# A Greasy Groove Ringed by Acid: Fitting a Nanobody to a PqqD Family Protein

The target is a PqqD family protein from a Deltaproteobacteria bacterium; PqqD proteins are best known for binding a precursor peptide in the synthesis of the cofactor PQQ. Its site poses a mixed chemical problem. Phe88, Met92 and Leu46 offer a greasy surface, but Glu27, Asp41, Asp84 and Glu91 place acid around it, and the strand from Ile43 to Asn47 presents backbone groups that want hydrogen-bonding partners. A binder has to satisfy all three.

Target sequence: MRKHKMAELGKIYRRNDNFVFRQIEGETILVPIRGNVGDLDCIYSLNPVGALVWEHLDGSQDLGAIKNRIAAEYDIADDKAETDLLLFIDEMKTIAAVMIPSL

The binder is a nanobody. CDR3 runs along that strand and reaches the helices, while CDR2 lies near Glu27 and Ile29. Numbering is sequential along each chain.

Starting nanobody: QVQLVESGGGLVQAGDSLRLSCAASGRTENTLADGWFRQALGKEREFVAVILGTSGATYYTDSVKGRFTISRDNAKNTVYLQMNSLKPEDTAVYYCARLLGGGSLTRISSDNYDYWGQGTQVTVSS

Backbone model:
Amino acid sequence: MRKHKMAELGKIYRRNDNFVFRQIEGETILVPIRGNVGDLDCIYSLNPVGALVWEHLDGSQDLGAIKNRIAAEYDIADDKAETDLLLFIDEMKTIAAVMIPSL
Amino acid sequence: QVQLVESGGGLVQAGDSLRLSCAASGRTENTLADGWFRQALGKEREFVAVILGTSGATYYTDSVKGRFTISRDNAKNTVYLQMNSLKPEDTAVYYCARLLGGGSLTRISSDNYDYWGQGTQVTVSS
């Protein structure tokens, strides 16, 4: 039984409100809004898959549902969609761009 | 391979303008961003400006906003940095760099770019 992967796909995250999402002519940028202290030069680019995931991190969908959206939208194998999603989520957790929803 | 060559540096007075050029050669497919970085004597290399490969959107470090402009001429495969109202604090070696596209999340303001030029010195006297 693949307990670790199944447990991760059941998790739900939401966007951290301290990040601004901007789309400009097919390019997507994520910028923290933590005022003028600290990471003033923390500007991130999201590819189309990353932008899709970001828009669905709404605190109500689990990662399994988001994985299915990626696989359907981009016509890629389920295991690749899963691998790419879990890597992206780990990166987002590292920069504190996602959080566990509160009750 | 990509080769980047900066030019246009020099010695100027405070308040002057300079335009740096970054001529690129070689294959340039999948360019996510082109950027300018600078390194003052005894300091870490720091982000100055970036221009995105597809949209041409631009972003700047706070200390140069309103004074510096990054631009690109695709026909010449050249990126420019127009530097106006120069200050002694702008004295540094200026590097252009190119970042190739890749993952779902990429920090475009860090000095983790794939290709770098050799640098051009800008010196601003008071």

Every structure, contact and outcome here is computed, not measured: each effect comes from comparing how a structure prediction model scores the interfaces. Each candidate is judged against the parent, the best design so far, and its replacements carry forward only if it becomes the new parent.

## CDR2 beside Glu27, CDR3 along the strand

Q: Ser55 in CDR2 touches the target's Ile24 and hydrogen-bonds to Glu27; Ser104 in CDR3 pairs with the backbone of Asn47 and touches Phe88. What do aspartate in place of Ser55 and glycine in place of Ser104 do together?

A: The pair is predicted to destabilize the complex strongly, so the parent stays. The model places neither new residue confidently, so their contacts can't be read. One plausible factor is Asp55's negative charge near Glu27, but the effects of the two replacements aren't separated.

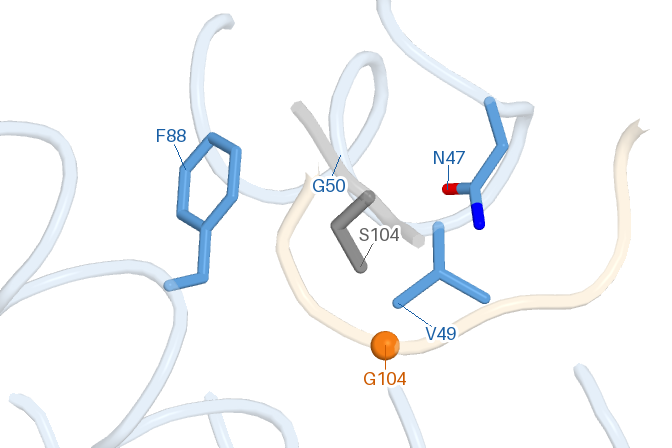
Glycine in place of Ser104, laid onto the earlier design's pose, with the old side chain gray, the new residue orange and target residues Asn47, Val49, Gly50 and Phe88 blue. Throughout, dashed lines are the polar contacts of just the one model drawn; the discussion ignores those that don't recur across predictions.

Q: What if tyrosine replaces Ser55 while isoleucine replaces Thr106, a CDR3 residue whose backbone pairs with that of Ser45?

A: Predicted binding is greatly reduced, and the parent is kept. Tyr55 keeps the backbone hydrogen bond to Glu27 but loses the side-chain one, and it trades Ile24 for Glu25. Ile106 keeps its backbone pairing. The lost polar contact may matter, though either replacement could be responsible.

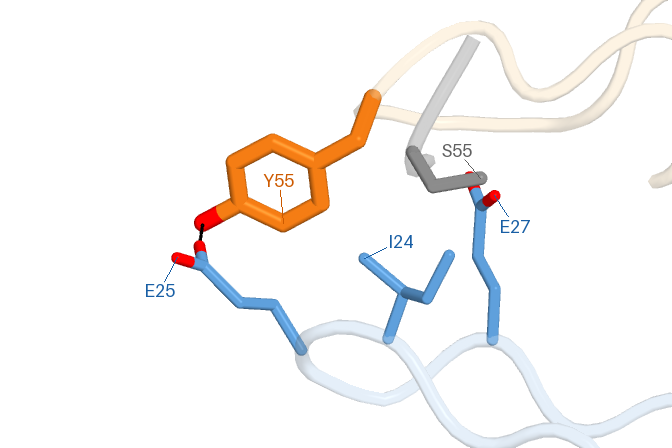
Tyrosine in place of Ser55, with target residues Ile24, Glu25 and Glu27.

Q: Ser109, near the end of CDR3, uses its side chain to hydrogen-bond to the backbone of Asp41 and Ile43. Can tyrosine take its place?

A: This candidate comes out far behind in the prediction and is not adopted. Tyr109 has no reliable modelled position. Its bulk is a likely problem where a small serine sits so close to the target.

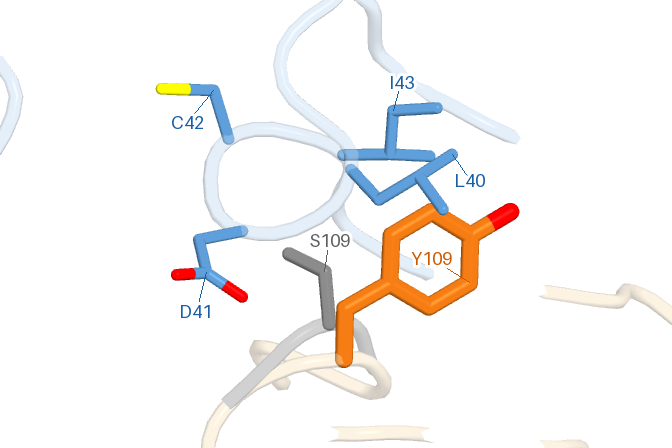
Tyrosine in place of Ser109, with target residues Leu40, Asp41, Cys42 and Ile43.

## CDR1 and the middle of CDR3

Q: Leu32 in CDR1 rests on Ser45, and Gly53 in CDR2 sits at the fringe of Glu27. How does valine at both positions fare?

A: It is predicted to weaken binding, and the parent remains. Val32 makes only marginal contact with Ser45, probably because it is shorter than leucine, and Val53 gains nothing notable. Nearby, Thr54 loses its backbone hydrogen bond to Glu27 and Thr61 loses its hydrogen bond to Asp41. The two valines can't be judged separately.

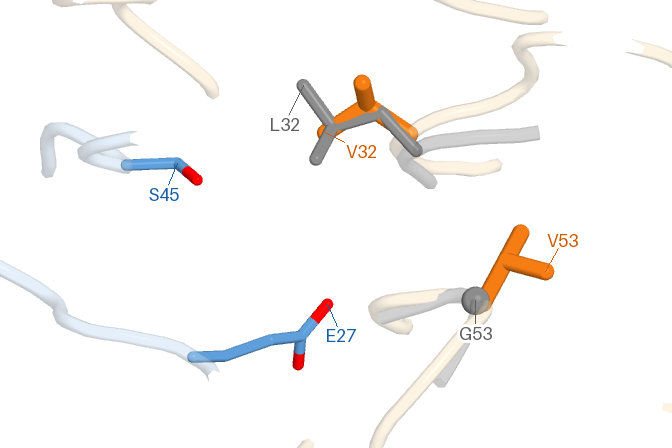
Valine in place of Leu32 and of Gly53, with target residues Glu27 and Ser45.

Q: Arg107 hydrogen-bonds to the backbone of Asp41 and lies against Tyr44. Would tyrosine serve there?

A: The replacement is predicted to destabilize the complex by a wide margin, leaving the parent in place. The new side chain isn't confidently positioned. Losing a positive charge beside Asp41 is a reasonable explanation.

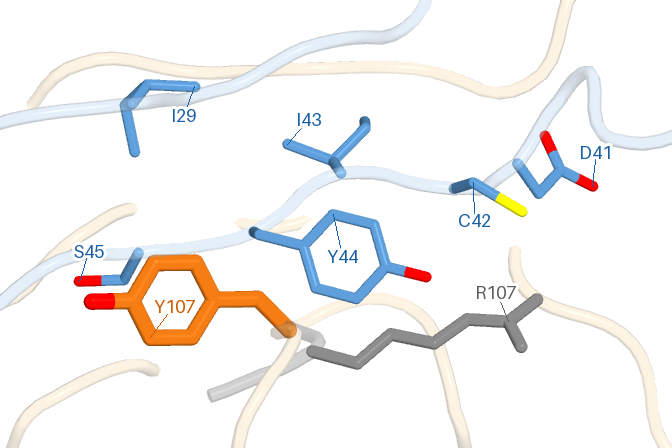
Tyrosine in place of Arg107, laid onto the earlier design's pose, with target residues Asp41, Cys42, Ile43 and Tyr44 among those drawn.

Q: What happens when valine alone replaces Thr106?

A: Predicted binding is essentially unchanged, so the parent stays. Val106 keeps the backbone pairing with Ser45, the only contact Thr106 had. Leu105 and Arg107 pick up touches on Ile95 and Cys42, with no visible benefit. The backbone probably does most of the work here.

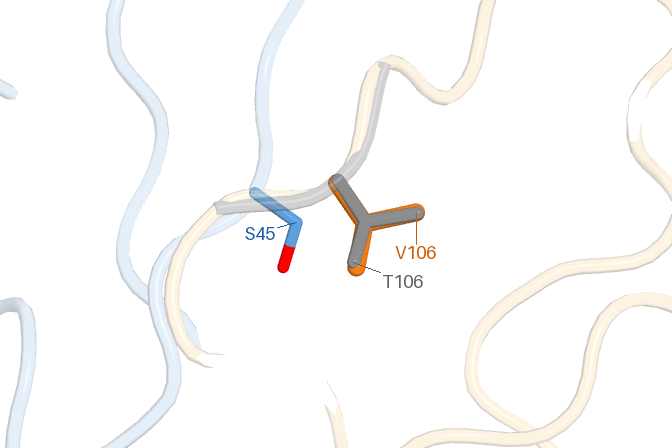
Valine in place of Thr106, with target residue Ser45.

Q: Thr54 in CDR2 meets Glu27 through its backbone and its side chain. What follows from asparagine there, combined with lysine in place of Arg107?

A: This candidate comes out ahead in the prediction and becomes the new parent, carrying Asn54 and Lys107. Asn54 repeats threonine's contacts. Lys107 gives up the hydrogen bond to Asp41's backbone but touches Cys42 as well as Tyr44, and Leu105 now reaches Ile95. Lysine does preserve the positive charge, but the contacts don't clearly explain the gain or say which replacement earns it.

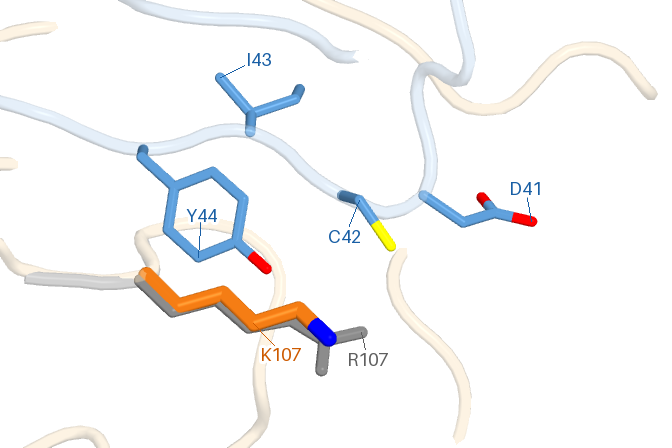
Lysine in place of Arg107, with target residues Asp41, Cys42, Ile43 and Tyr44.

## Tyr59, Ser109 and the tip of CDR3

Q: Tyr59, at the end of CDR2, covers Ile29 and Ile43. What if leucine replaces it while aspartate replaces Ser109?

A: Predicted binding is reduced sharply, and the parent holds. Leu59 keeps only faint contact with Ile24 and Ile43. Asp109 still hydrogen-bonds to the target's backbone, at Asp41 and Cys42, but its negative charge now sits close to Asp41's. That repulsion is a likely cost, though the leucine may contribute too.

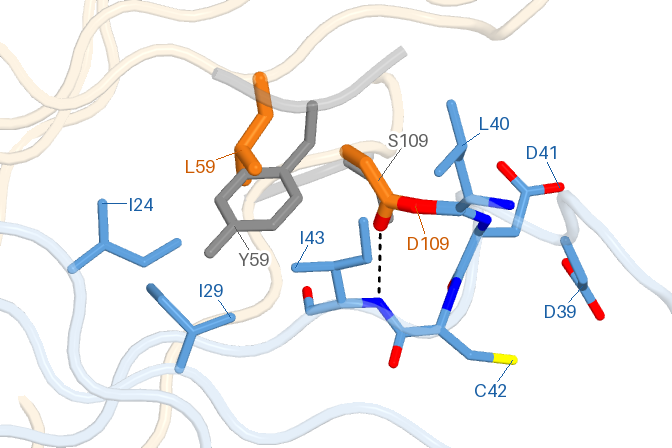
Aspartate in place of Ser109 and leucine in place of Tyr59, with target residues Ile29, Asp41, Cys42 and Ile43 among those drawn.

Q: Can two greasy side chains, isoleucine for Ser104 and phenylalanine for Ser109, do better?

A: Together they are predicted to weaken binding, so neither is kept. Ile104 keeps its backbone pairing and spreads over Asn47, Val49, Asp84 and Phe88. Phe109 touches Asp41, Cys42 and Ile43 but cannot replace serine's side-chain hydrogen bonds, which may outweigh the added contact. Phe47, Tyr59 and Leu105 each lose a contact as well.

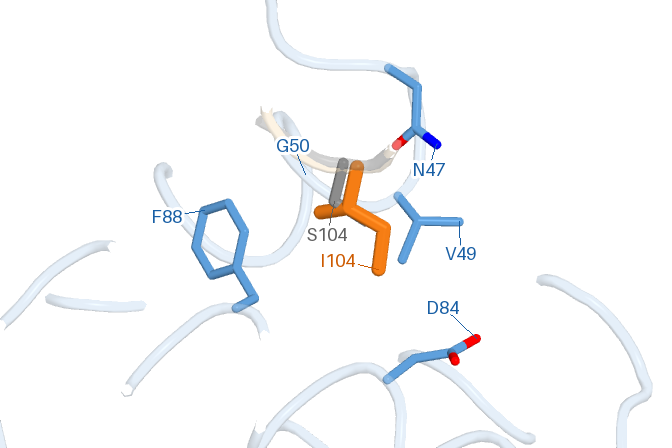
Isoleucine in place of Ser104, with target residues Asn47, Val49, Gly50, Asp84 and Phe88.

Q: Leu105 fills the greasy groove formed by Leu46, Phe88, Met92 and Ile95. What becomes of it with phenylalanine there and aspartate in place of Ser104?

A: The complex is predicted to be strongly destabilized, and the parent is retained. Neither residue has a trustworthy position. A charged aspartate is a poor match for Phe88, but this pair can't show how phenylalanine would do alone.

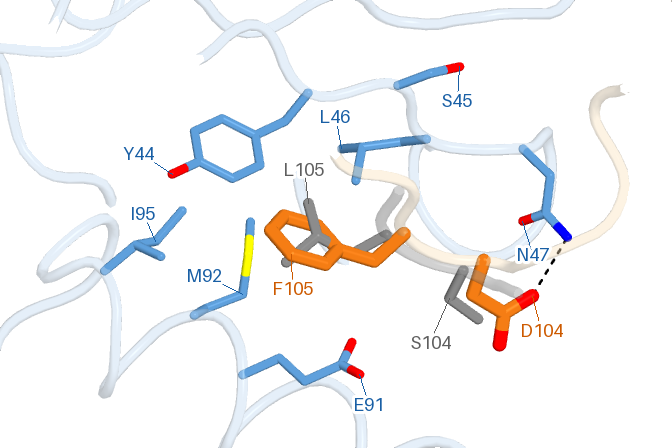
Phenylalanine in place of Leu105 and aspartate in place of Ser104, with target residues Tyr44, Leu46, Asn47, Glu91, Met92 and Ile95 among those drawn.

## CDR2 again, and CDR3 against the helices

Q: What do glycine in place of Asn54 and threonine in place of Tyr59 do to CDR2?

A: This candidate falls far behind in the prediction, and the parent stands. Gly54 keeps its backbone hydrogen bond to Glu27 but loses the side-chain contact. Thr59 leaves Ile29 and Ile43 for Leu40, and Lys107 loses Cys42. Threonine is probably too small to cover both isoleucines, though the glycine may also be costly.

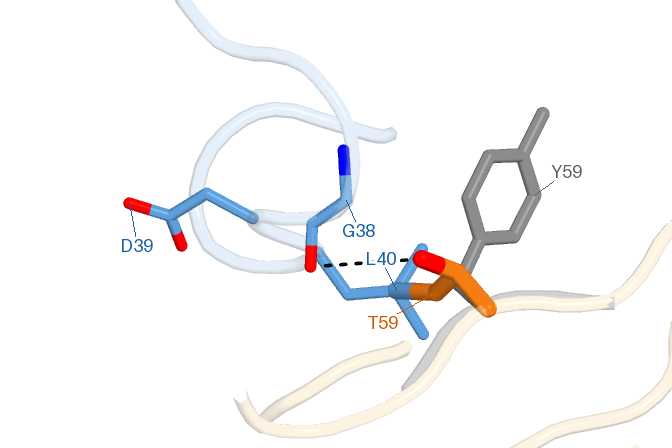
Threonine in place of Tyr59, with the old binder laid onto the new pose and target residues Gly38, Asp39 and Leu40.

Q: Does leucine suit position 55, with isoleucine in place of Thr106?

A: The pair is predicted to weaken binding greatly, and the parent is unchanged. Leu55 retains the backbone hydrogen bond to Glu27 but loses the side-chain one, and moves from Ile24 to Glu25. Ile106 keeps its pairing with Ser45. A greasy side chain beside glutamates is a plausible fault, but isoleucine's share is unknown.

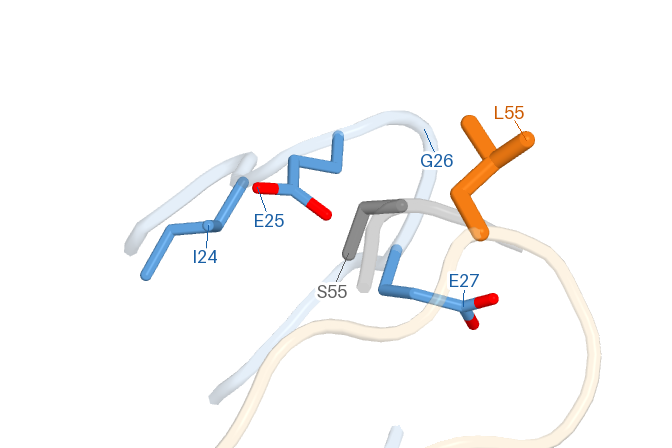
Leucine in place of Ser55, with target residues Ile24, Glu25, Gly26 and Glu27.

Q: What if asparagine alone replaces Leu105 in the groove?

A: It is predicted to destabilize the complex, so leucine stays. Asn105 gains a hydrogen bond to Asn47's backbone but keeps only Leu46 and Phe88 of leucine's many contacts. Ser104 also loses its pairing with Asn47 and its touch on Phe88. A polar side chain likely suits this greasy groove badly.

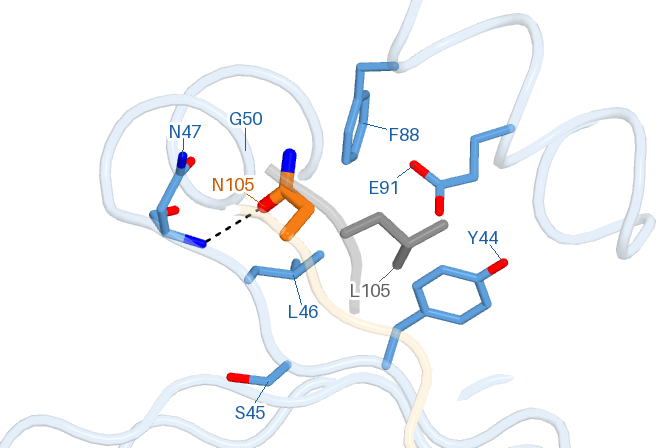
Asparagine in place of Leu105, with target residues Tyr44, Leu46, Asn47, Phe88 and Glu91 among those drawn.

Q: How does tyrosine in place of Ser104 perform alongside arginine in place of Lys107?

A: Predicted binding stays about level, and the parent is kept. Tyr104 holds its backbone pairing and reaches Val49, Gly50, Asp84 and Phe88. Arg107 hydrogen-bonds to Asp41's backbone but misses Cys42, and Leu105 loses Ile95. The contacts don't show whether one replacement offsets the other.

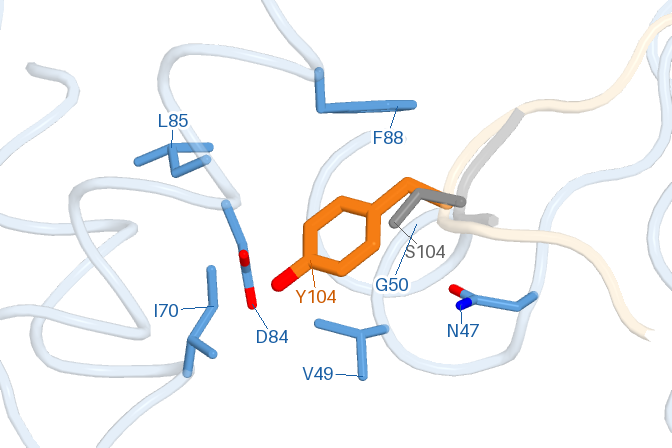
Tyrosine in place of Ser104, with target residues Asn47, Val49, Gly50, Asp84 and Phe88 among those drawn.

Q: And tryptophan in place of Ser104, with nothing else altered?

A: It is predicted to strengthen binding, and Trp104 joins the parent. The backbone pairing with Asn47 survives, while the side chain now covers Asn47, Val49, Ile70, Asp84, Leu85 and Phe88. Its large aromatic surface is the likely source of the gain.

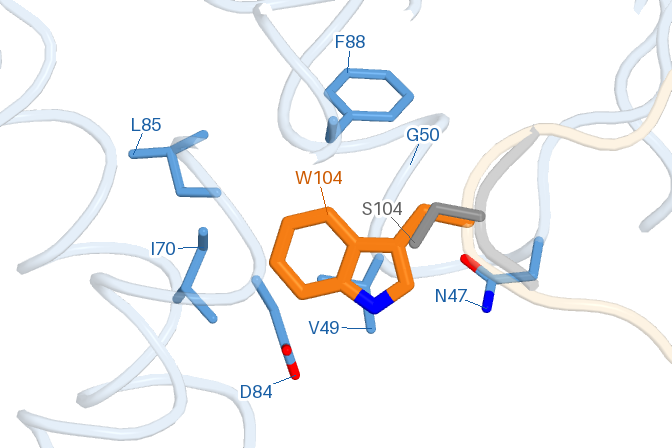
Tryptophan in place of Ser104, with target residues Asn47, Val49, Ile70, Asp84, Leu85 and Phe88 among those drawn.

## Around Ile43 and the groove

Q: Can isoleucine stand in for Tyr59?

A: It comes out behind in the prediction, and tyrosine remains. Ile59 still touches Ile43 but loses Ile29, and Asn54 loses both its hydrogen bond and its contact with Glu27. The smaller side chain probably covers too little.

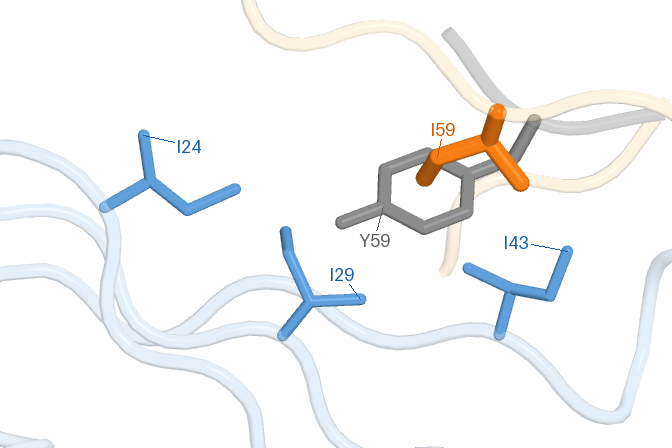
Isoleucine in place of Tyr59, with target residues Ile24, Ile29 and Ile43.

Q: Ile108 pairs with Ile43 through its backbone and touches its side chain. What changes with valine there and arginine in place of Lys107?

A: The prediction shows no real change, so the parent keeps its place. Val108 preserves both contacts, and Arg107 swaps in a hydrogen bond to Asp41's backbone while still touching Tyr44. Both replacements are conservative, which fits the flat result.

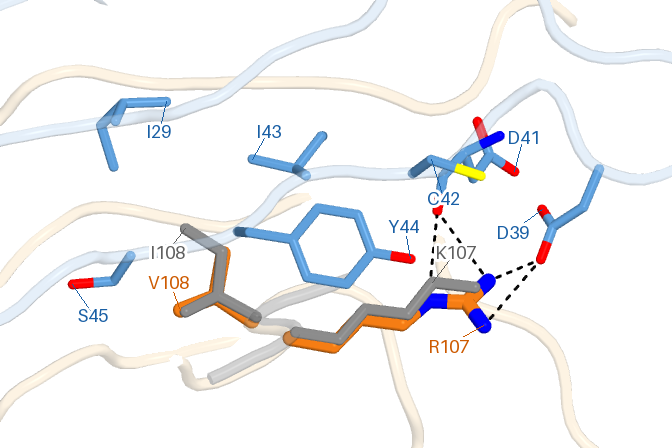
Arginine in place of Lys107 and valine in place of Ile108, with target residues Asp41, Cys42, Ile43 and Tyr44 among those drawn.

Q: Glu91 borders the groove. Does arginine in place of Leu105, with valine in place of Ser109, exploit it?

A: The pair is predicted to weaken binding, and the parent remains. Arg105 forms a salt bridge with Glu91 but loses Leu46, Met92 and Ile95. Val109 gives up serine's hydrogen bonds and rests on Leu40 instead. The salt bridge apparently doesn't repay these losses, whose shares can't be divided.

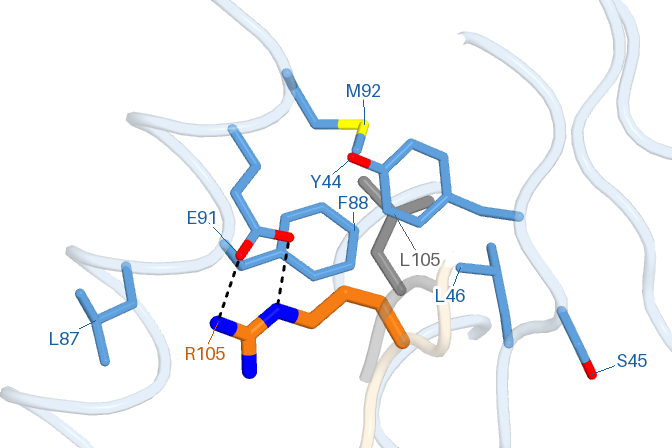
Arginine in place of Leu105, with target residues Tyr44, Leu46, Phe88, Glu91 and Met92 among those drawn.

Q: Leu52 in CDR2 lies on Glu27 and Ile29. What does phenylalanine there do, with valine in place of Ile108?

A: The complex is predicted to be stabilized, and both replacements enter the parent. Phe52 keeps leucine's contacts and adds Ile43, while Val108 retains its pairing and touch there. Phe47 also touches Asp41, and Tyr59 touches Val31. The wider aromatic surface may help, but the pair is not separated.

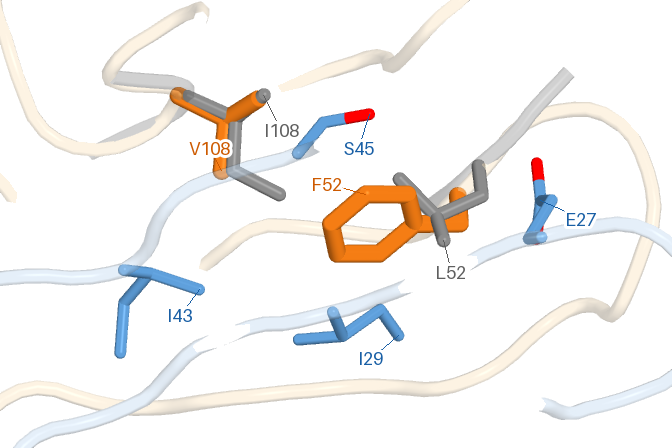
Phenylalanine in place of Leu52 and valine in place of Ile108, with target residues Glu27, Ile29, Ile43 and Ser45.

## The best design and what this target wants

This last candidate is the best overall, predicted to bind far better than the starting nanobody. It carries Phe52, Asn54, Trp104, Lys107 and Val108, and its interface is modelled with confidence. Whether it truly binds is unknown.

Final nanobody: QVQLVESGGGLVQAGDSLRLSCAASGRTENTLADGWFRQALGKEREFVAVIFGNSGATYYTDSVKGRFTISRDNAKNTVYLQMNSLKPEDTAVYYCARLLGGGWLTKVSSDNYDYWGQGTQVTVSS

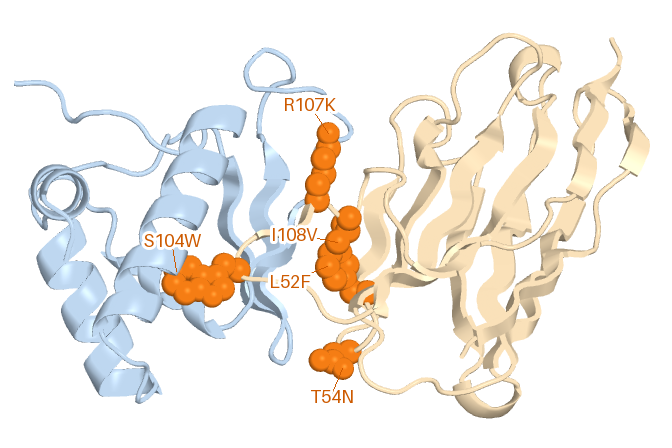
The whole final complex, with the target pale blue, the binder pale orange and the side chains that differ from the start shown as orange spheres.

The predictions favor a large aromatic at 104, where tryptophan helps on its own, and leucine at 105, where asparagine alone is worse and arginine fails in company. Position 59 favors tyrosine's broad cover over Ile29 and Ile43. Position 107 favors a positive charge: lysine and arginine both appear in well-ranked designs, while tyrosine does badly.

Serine is the safest choice at 109, since every replacement tried there, alone or paired, loses ground. It also looks best at 55, although all the evidence there comes from pairs. Phenylalanine at 52 and asparagine at 54 are promising but unproven individually. Valine is tolerated at 106 and 108, where the backbone pairing persists.

What the predictions advise against is added negative charge near Glu27 or Asp41, polar or charged side chains in the groove, and giving up serine's hydrogen bonds for greasy contact.